Mutations in a minibinder against an ArsR family regulator

The target was an ArsR family DNA-binding transcriptional regulator from Microlunatus soli.

Target sequence: MTPAVADESASLARLARALSDPVRLRMLVALSESPAYPSDLADALKVSPSNMLDHLRHLRECGLVESVPGGVGSFVRLADLHLVTAVEELRNSAAFAVTTRNARSGDRPAGIADESVILAGSCG

Starting sequence of the 74-residue minibinder: MSEAEIIARVKELKRRILRRFYREFWEAVERIDKERAEEVYQKMKRVSRAYDRMVEGKISAAEALRQLEELEKL

The two are predicted to dock like this:
Amino acid sequence: MTPAVADESASLARLARALSDPVRLRMLVALSESPAYPSDLADALKVSPSNMLDHLRHLRECGLVESVPGGVGSFVRLADLHLVTAVEELRNSAAFAVTTRNARSGDRPAGIADESVILAGSCG
Amino acid sequence: MSEAEIIARVKELKRRILRRFYREFWEAVERIDKERAEEVYQKMKRVSRAYDRMVEGKISAAEALRQLEELEKL
Repeated sequence: MTPAVADESASLARLARALSDPVRLRMLVALSESPAYPSDLADALKVSPSNMLDHLRHLRECGLVESVPGGVGSFVRLADLHLVTAVEELRNSAAFAVTTRNARSGDRPAGIADESVILAGSCG
Repeated sequence: MSEAEIIARVKELKRRILRRFYREFWEAVERIDKERAEEVYQKMKRVSRAYDRMVEGKISAAEALRQLEELEKL
């Protein structure tokens, strides 16, 4: 086992922890498509401003997002482009989204509404 | 074409346009070009809004496709 594999496990664990919350999952999906000002993100996800700031703080502490200067304030974006690609690939994999239901059967998965791509559970 | 097929084309076009703009946004941030970053962000918001309006039933899938095709030219 190489040090790179160990580092990737820690990074994957942080991502998995963020994905365990439905709002943070929606935030990561939204941020994989576009950066956002926090107020725009809160509006898009229909989350209160204070709740949005709490979730952003959590993602920042996990190293998944960062703030970058914009014209009227600071954008939030995913911490690096590899993470953008990773989240997009997870979204593209219908098998990942339905893994909790159909992983062993190989049956045709049920359709997935965009807003139902949310893993169960909460991040500790 | 079925409405489902048009919706699939809208989803794919949205993804392609946003991926291009996100790369441009990232490059602008790396150069500390805040005005460019803001400009690109506003284009991305227009793309997302056209898609959202289709999902909300406020415009047809065909109209969303037309709007995204126009935005792709930016």

All structures and binding outcomes here were computed rather than measured.

The first variant changed K to Q at position 34 and E to L at position 38, in the binder's second helix. K34 had rested on target P69 and G70, and E38 had hydrogen bonded to target Y37 and the G71 backbone. Adding these mutations was predicted to weaken binding relative to the starting design, which remained the baseline. Q34 touched only P69 and L38 only G71. Leucine's inability to keep the hydrogen bonds may have contributed.

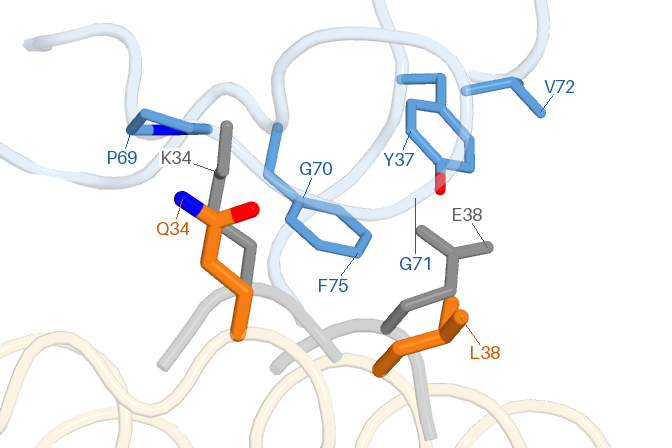
Mutations at binder positions 34 and 38 near target Y37, P69, G70 and G71, with old side chains gray, new ones orange and target residues blue. Only one of the repeated predictions is pictured each time, with dashes for its possible hydrogen bonds; the text counts only contacts that most of the models share.

Next, D became N at position 52, a second-helix site without stable target contact. In silico, affinity was essentially unaltered, and the baseline was kept. N52 lay against target V117 and hydrogen bonded to its backbone, while binder E38 lost its bond to G71, possibly offsetting the gain.

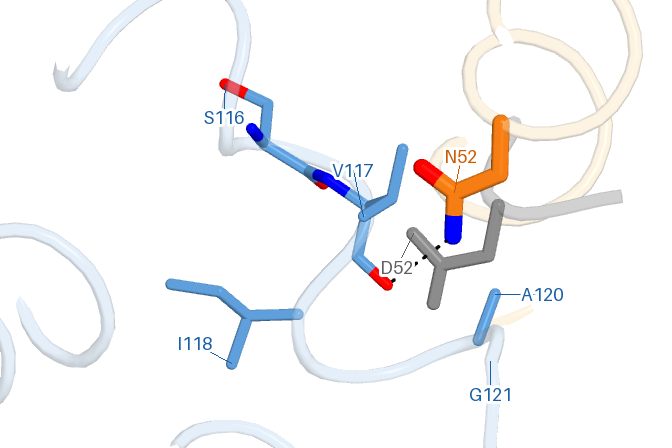
D to N at position 52, near target S116, V117 and I118.

Another variant combined W to M at position 26, K to F at position 34 and M to L at position 44. First-helix W26 had covered target R77, D80 and L81, K34 had touched P69 and G70, and second-helix M44 had met S34 and P35. Against the baseline, its predicted binding was inferior. F34 and L44 kept those partners, but M26 reached only R77. Binder Y22 also lost its hydrogen bond to the target L31 backbone, a possible cause.

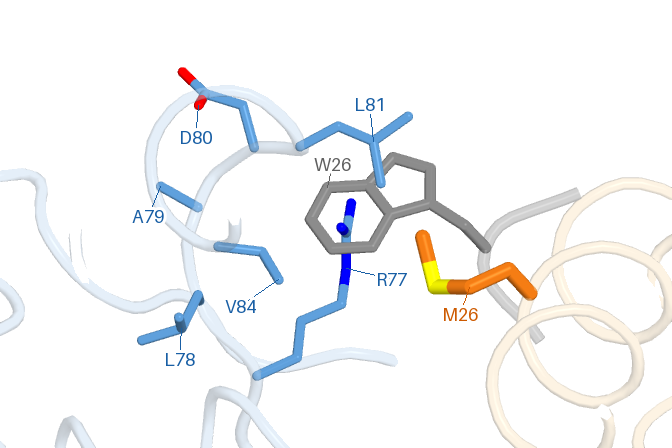
W to M at position 26, near target R77, D80 and L81.

K to R at position 14, L to F at position 18 and Y to S at position 51 followed. In the first helix, K14 had formed a salt bridge with target E33 and L18 had grazed it; second-helix Y51 had no stable partner. The variant showed poorer modelled binding. The new residues behaved much like the old, although binder R15 lost its salt bridge to E88 and binder E38 its bond to G71. No single cause was evident.

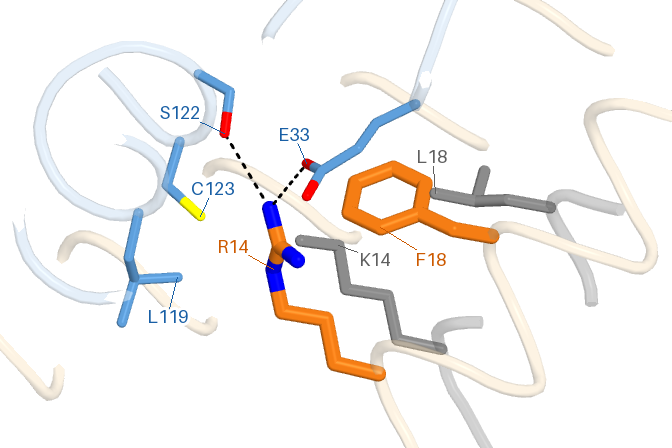
Mutations at binder positions 14 and 18, near target E33, L119 and S122.

R to A at position 19 was paired with Y to N at position 41. First-helix R19 had only brushed target E88, whereas second-helix Y41 had lain against P35, A36, Y37 and F75 and hydrogen bonded to D40. These mutations were expected to make binding much weaker. No reliable complex emerged, plausibly because the small, polar asparagine could not cover the tyrosine's largely nonpolar patch.

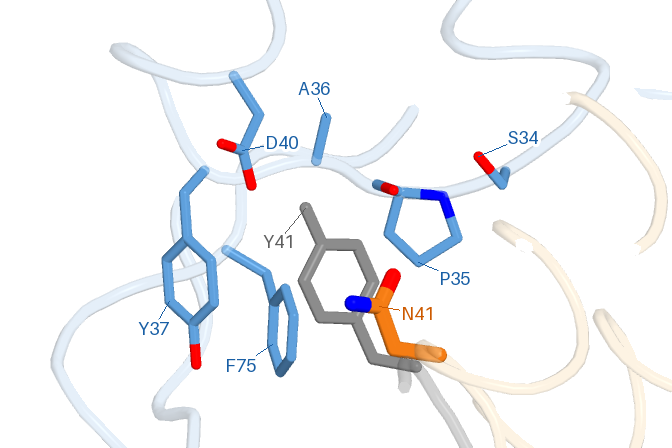
Y to N at position 41, near target P35, Y37, D40 and F75.

Y to R at position 22 then accompanied Y to M at position 41. First-helix Y22 had hydrogen bonded to the target L31 backbone and contacted S32 through P35 and V84, while Y41 shared P35. Computed affinity fell sharply. The binder could not be placed with confidence, suggesting that flexible chains were poor substitutes for the rings around P35.

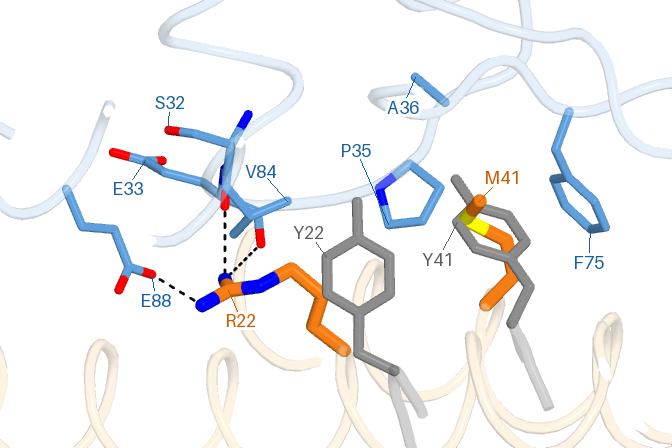
Mutations at binder positions 22 and 41, near target S32, P35, F75 and V84.

In the first helix, R became Q at position 15 and L became I at position 18. R15 had formed a salt bridge with target E88, and L18 had scarcely reached E33. Set against the baseline, this variant was predicted to be superior, and it became the new baseline. Q15 still lay against E88, and I18 settled onto E33. The branched isoleucine may have fitted better, though neither mutation was tested alone. The salt bridges from binder R15 and K45 were both lost and appeared dispensable.

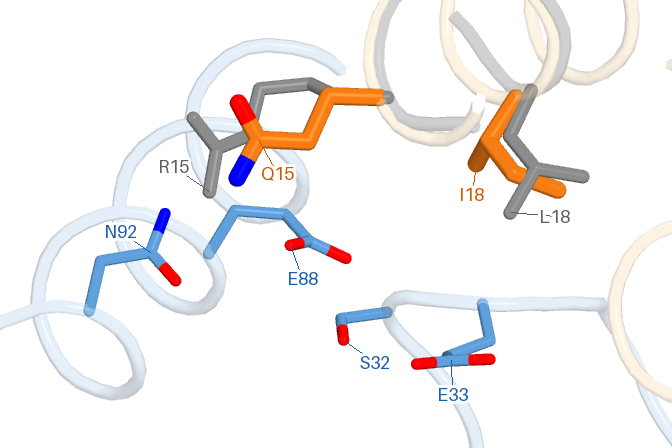
Mutations at binder positions 15 and 18 near target E33, E88 and N92, with the old binder laid onto the new pose.

The next mutations were K to A at position 14, A to N at position 37 and Y to R at position 41. K14 had paired with target E33 while lying near the like-charged R91. Second-helix A37 had skimmed F75, and Y41 had covered P35, Y37 and F75. The variant showed far poorer predicted binding. It had no dependable pose, probably from losing the salt bridge, the ring or both.

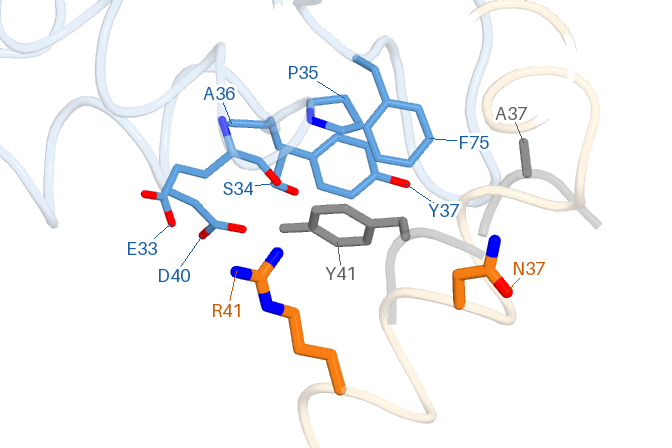
Mutations at binder positions 37 and 41, laid onto the baseline pose near target P35, Y37 and F75.

K to E at position 14 was combined with K to I at position 34 and E to R at position 38. The old residues had engaged target E33, G70 and Y37, respectively. Adding these mutations was predicted to weaken binding greatly. No credible arrangement was found; repulsion between the new E14 and target E33 may have contributed.

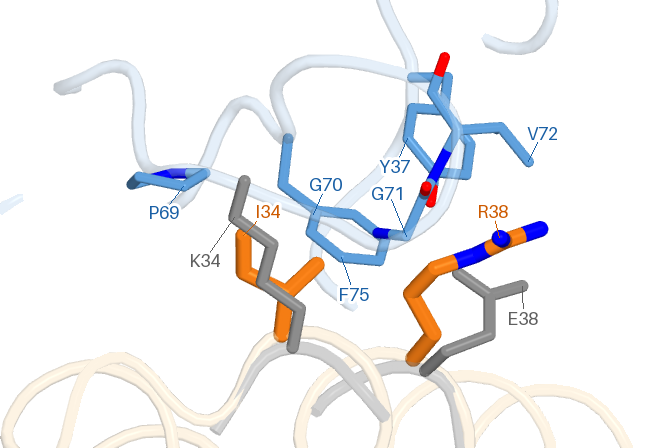
Mutations at binder positions 34 and 38, laid onto the baseline pose near target Y37, G70 and G71.

Another variant changed K to Y at position 14 and S to Y at position 48, in the second helix. Both old residues had bonded to target E33. In silico, affinity dropped steeply. Y14 hydrogen bonded to E33 and touched P109, while Y48 bonded to the E33 backbone and contacted S34, P109, G111 and I112. These additions apparently could not make up for the lost charge pair, or brought too much bulk.

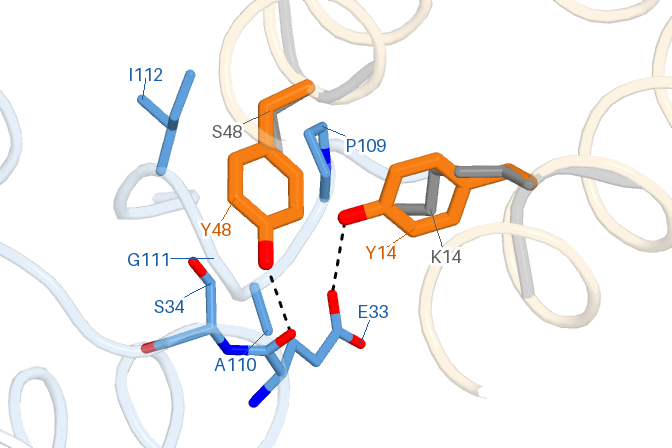
Mutations at binder positions 14 and 48 near target E33, P109 and I112, with the old binder laid onto the new pose.

R to L at position 19, F to Y at position 25 and Y to Q at position 41 came together. R19 had no stable partner, first-helix F25 had rested on target P35, V68 and F75, and Y41 had shared P35 and F75. Predicted binding was far inferior to the baseline's. The pose was unresolved, as with every replacement of Y41, suggesting a need for that ring, although accompanying mutations always clouded the comparison.

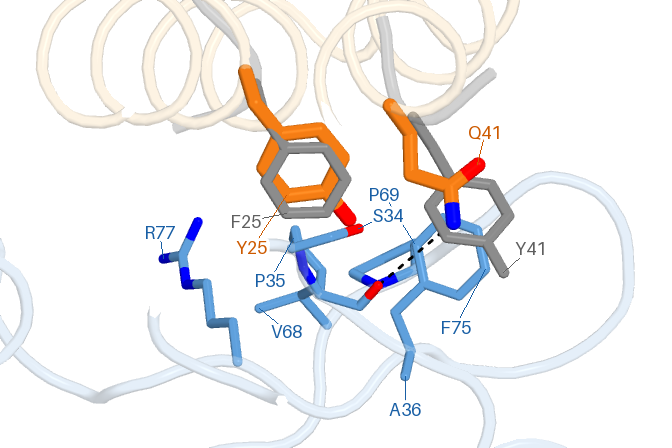
Mutations at binder positions 25 and 41, near target P35, V68 and F75.

I to N at position 18 and K to A at position 34 replaced residues that had touched target E33 and G70, respectively. The variant showed poorer computed binding. A34 still met G70, but N18 hardly reached E33, so looser packing there was a plausible cause.

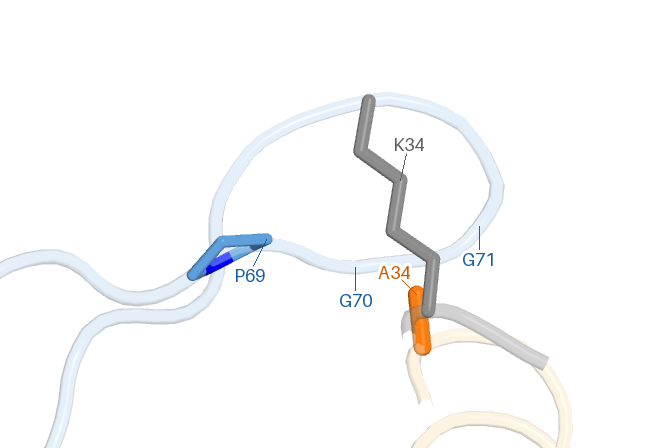
K to A at position 34, near target P69, G70 and G71.

K to F at position 14 was then paired with E to L at position 38, exchanging the partners of target E33 and Y37. These mutations were expected to make binding much weaker. F14 lay against E33 without a salt bridge, and L38 only grazed Y37, G71 and F75. Nonpolar groups seemed ill suited to one or both polar sites.

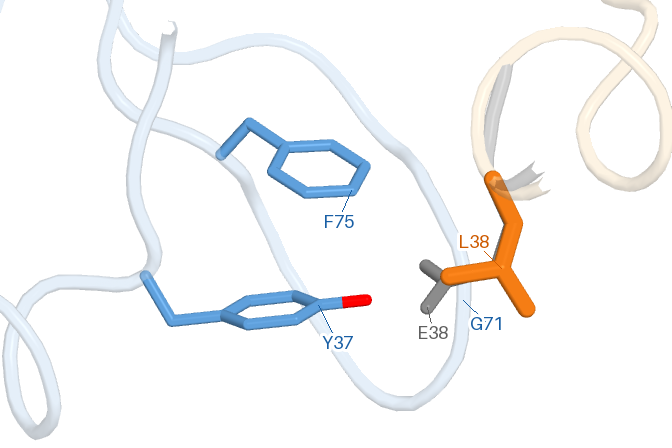
E to L at position 38 near target Y37, G71 and F75, with the old binder laid onto the new pose.

A single mutation changed W to S at position 26, where the tryptophan had spread over target R77, A79, D80 and L81. In silico, affinity rose, and this variant became the baseline. S26 gave up that packing and hydrogen bonded to R77. A small hydroxyl group may have suited this partly charged surface better than a bulky ring.

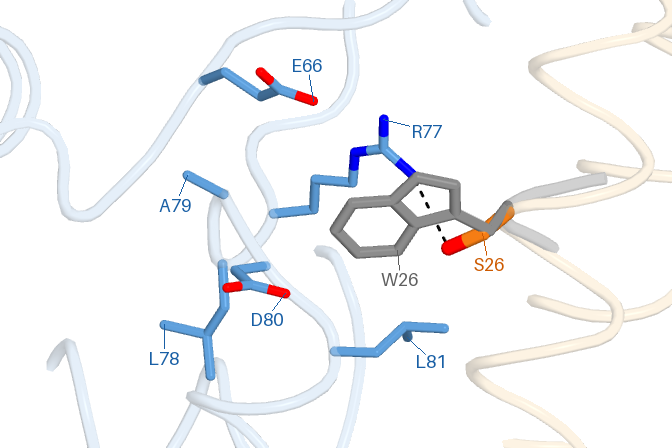
W to S at position 26, near target R77, D80 and L81.

The following variant carried K to F at position 14, R to Y at position 23 and E to D at position 38. K14 had paired with target E33, first-helix R23 had touched L81, and E38 had bonded to Y37. Against the baseline, modelled binding was far inferior. F14 merely rested on E33, Y23 had no stable partner, and the shorter D38 scarcely reached Y37. Any of these losses could have mattered.

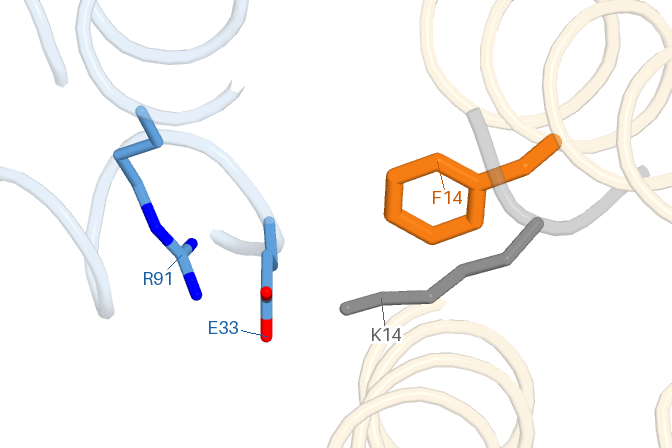
K to F at position 14, near target E33 and R91.

Y to F at position 22 was tested alone. The tyrosine had hydrogen bonded to the backbone of target L31 and L78, amid S32, S34, P35, R77, L81 and V84. The variant showed much poorer predicted binding. F22 still contacted S34, P35, L81 and V84 but made neither bond. Because only a hydroxyl group was removed, those bonds probably anchored the ring.

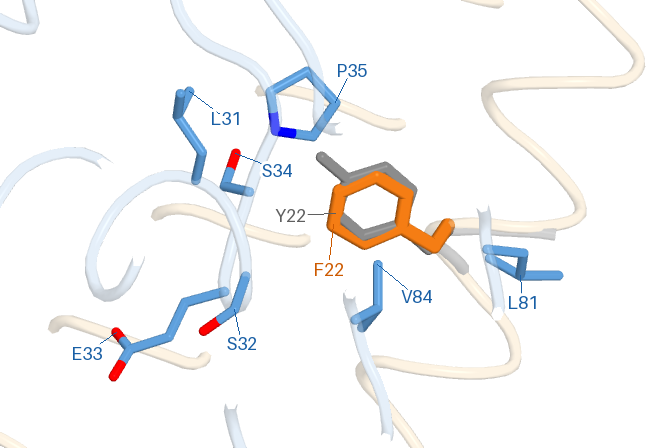
Y to F at position 22, near target L31, P35, L81 and V84.

K to F at position 14 was also combined with Y to L at position 22, replacing the partners of target E33 and of the L31 and L78 backbone. Adding these mutations was predicted to weaken binding severely. No trustworthy pose resulted, consistent with the removal of both polar anchors.

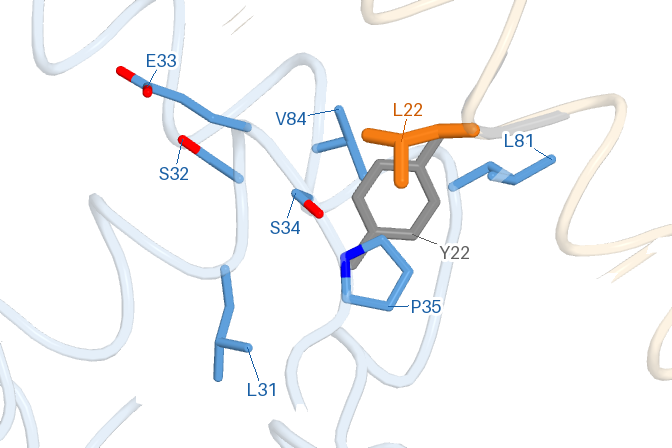
Y to L at position 22, laid onto the baseline pose near target L31, P35 and V84.

In the second helix, A became M at position 37, K became Q at position 45 and D became N at position 52. A37 had lacked a stable partner, K45 had brushed target S34, and D52 had sat near the like-charged E33. Computed affinity increased, making this the baseline. M37 reached F75, Q45 hydrogen bonded to S34, and N52 lay against L119. Added packing, the new bond and relieved repulsion may all have helped, although N52 alone had made little difference in the starting design.

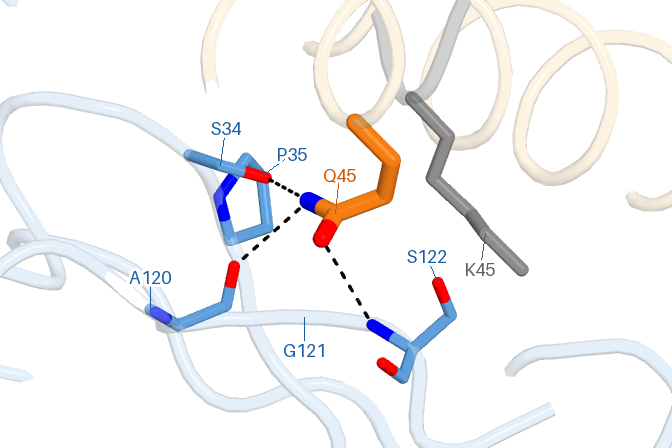
K to Q at position 45, near target S34 and P35.

F to A at position 25 removed the ring resting on target P35, V68 and F75. Compared with the baseline, predicted binding was far inferior. A25 made no stable contact, presumably leaving this hydrophobic patch uncovered.

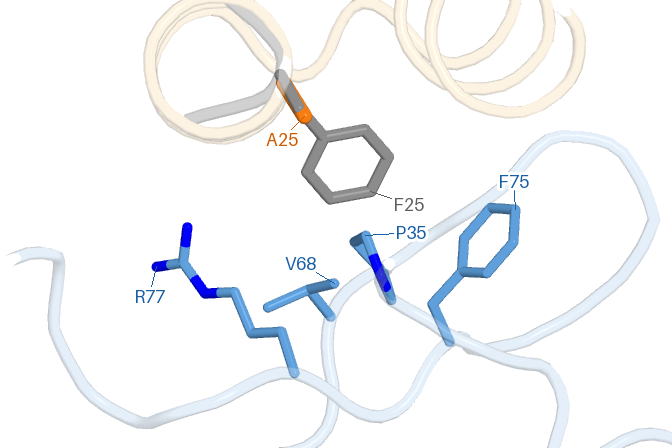
F to A at position 25, near target P35, V68 and F75.

The best design carried Q15, I18, S26, M37, Q45 and N52. It had a confidently modelled interface and was predicted to bind far better than the starting design.

Final sequence: MSEAEIIARVKELKQRIIRRFYREFSEAVERIDKERMEEVYQKMQRVSRAYNRMVEGKISAAEALRQLEELEKL

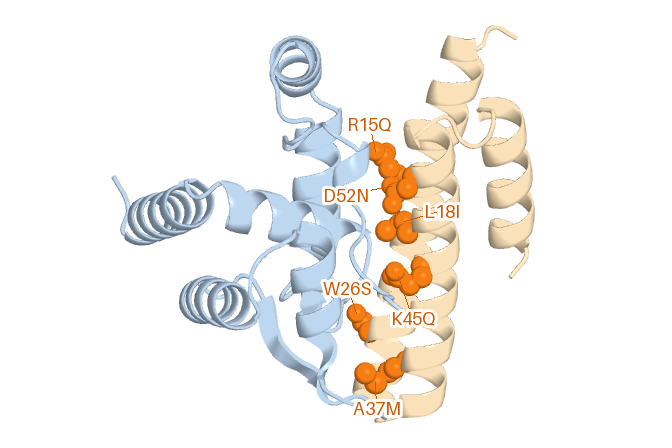
The final complex, with the target pale blue, the binder pale orange and side chains differing from the start as orange spheres.

Overall, the predictions favored an aromatic core around target P35 and F75: binder Y22 with its hydroxyl bonded to the target backbone, F25 on the hydrophobic patch and, less directly established, Y41. They also favored K14 opposite target E33 and retaining K34 and E38 near target G70 and Y37, although these were only changed in combination. Around the core, they preferred a small polar residue at position 26 facing target R77 and, as parts of combined mutations, nonpolar chains at 18 and 37 and neutral amides at 15, 45 and 52. They disfavored removing the core rings or the Y22 hydroxyl, stripping the positive charge from position 14, and placing bulky residues beside target E33 merely to gain contact.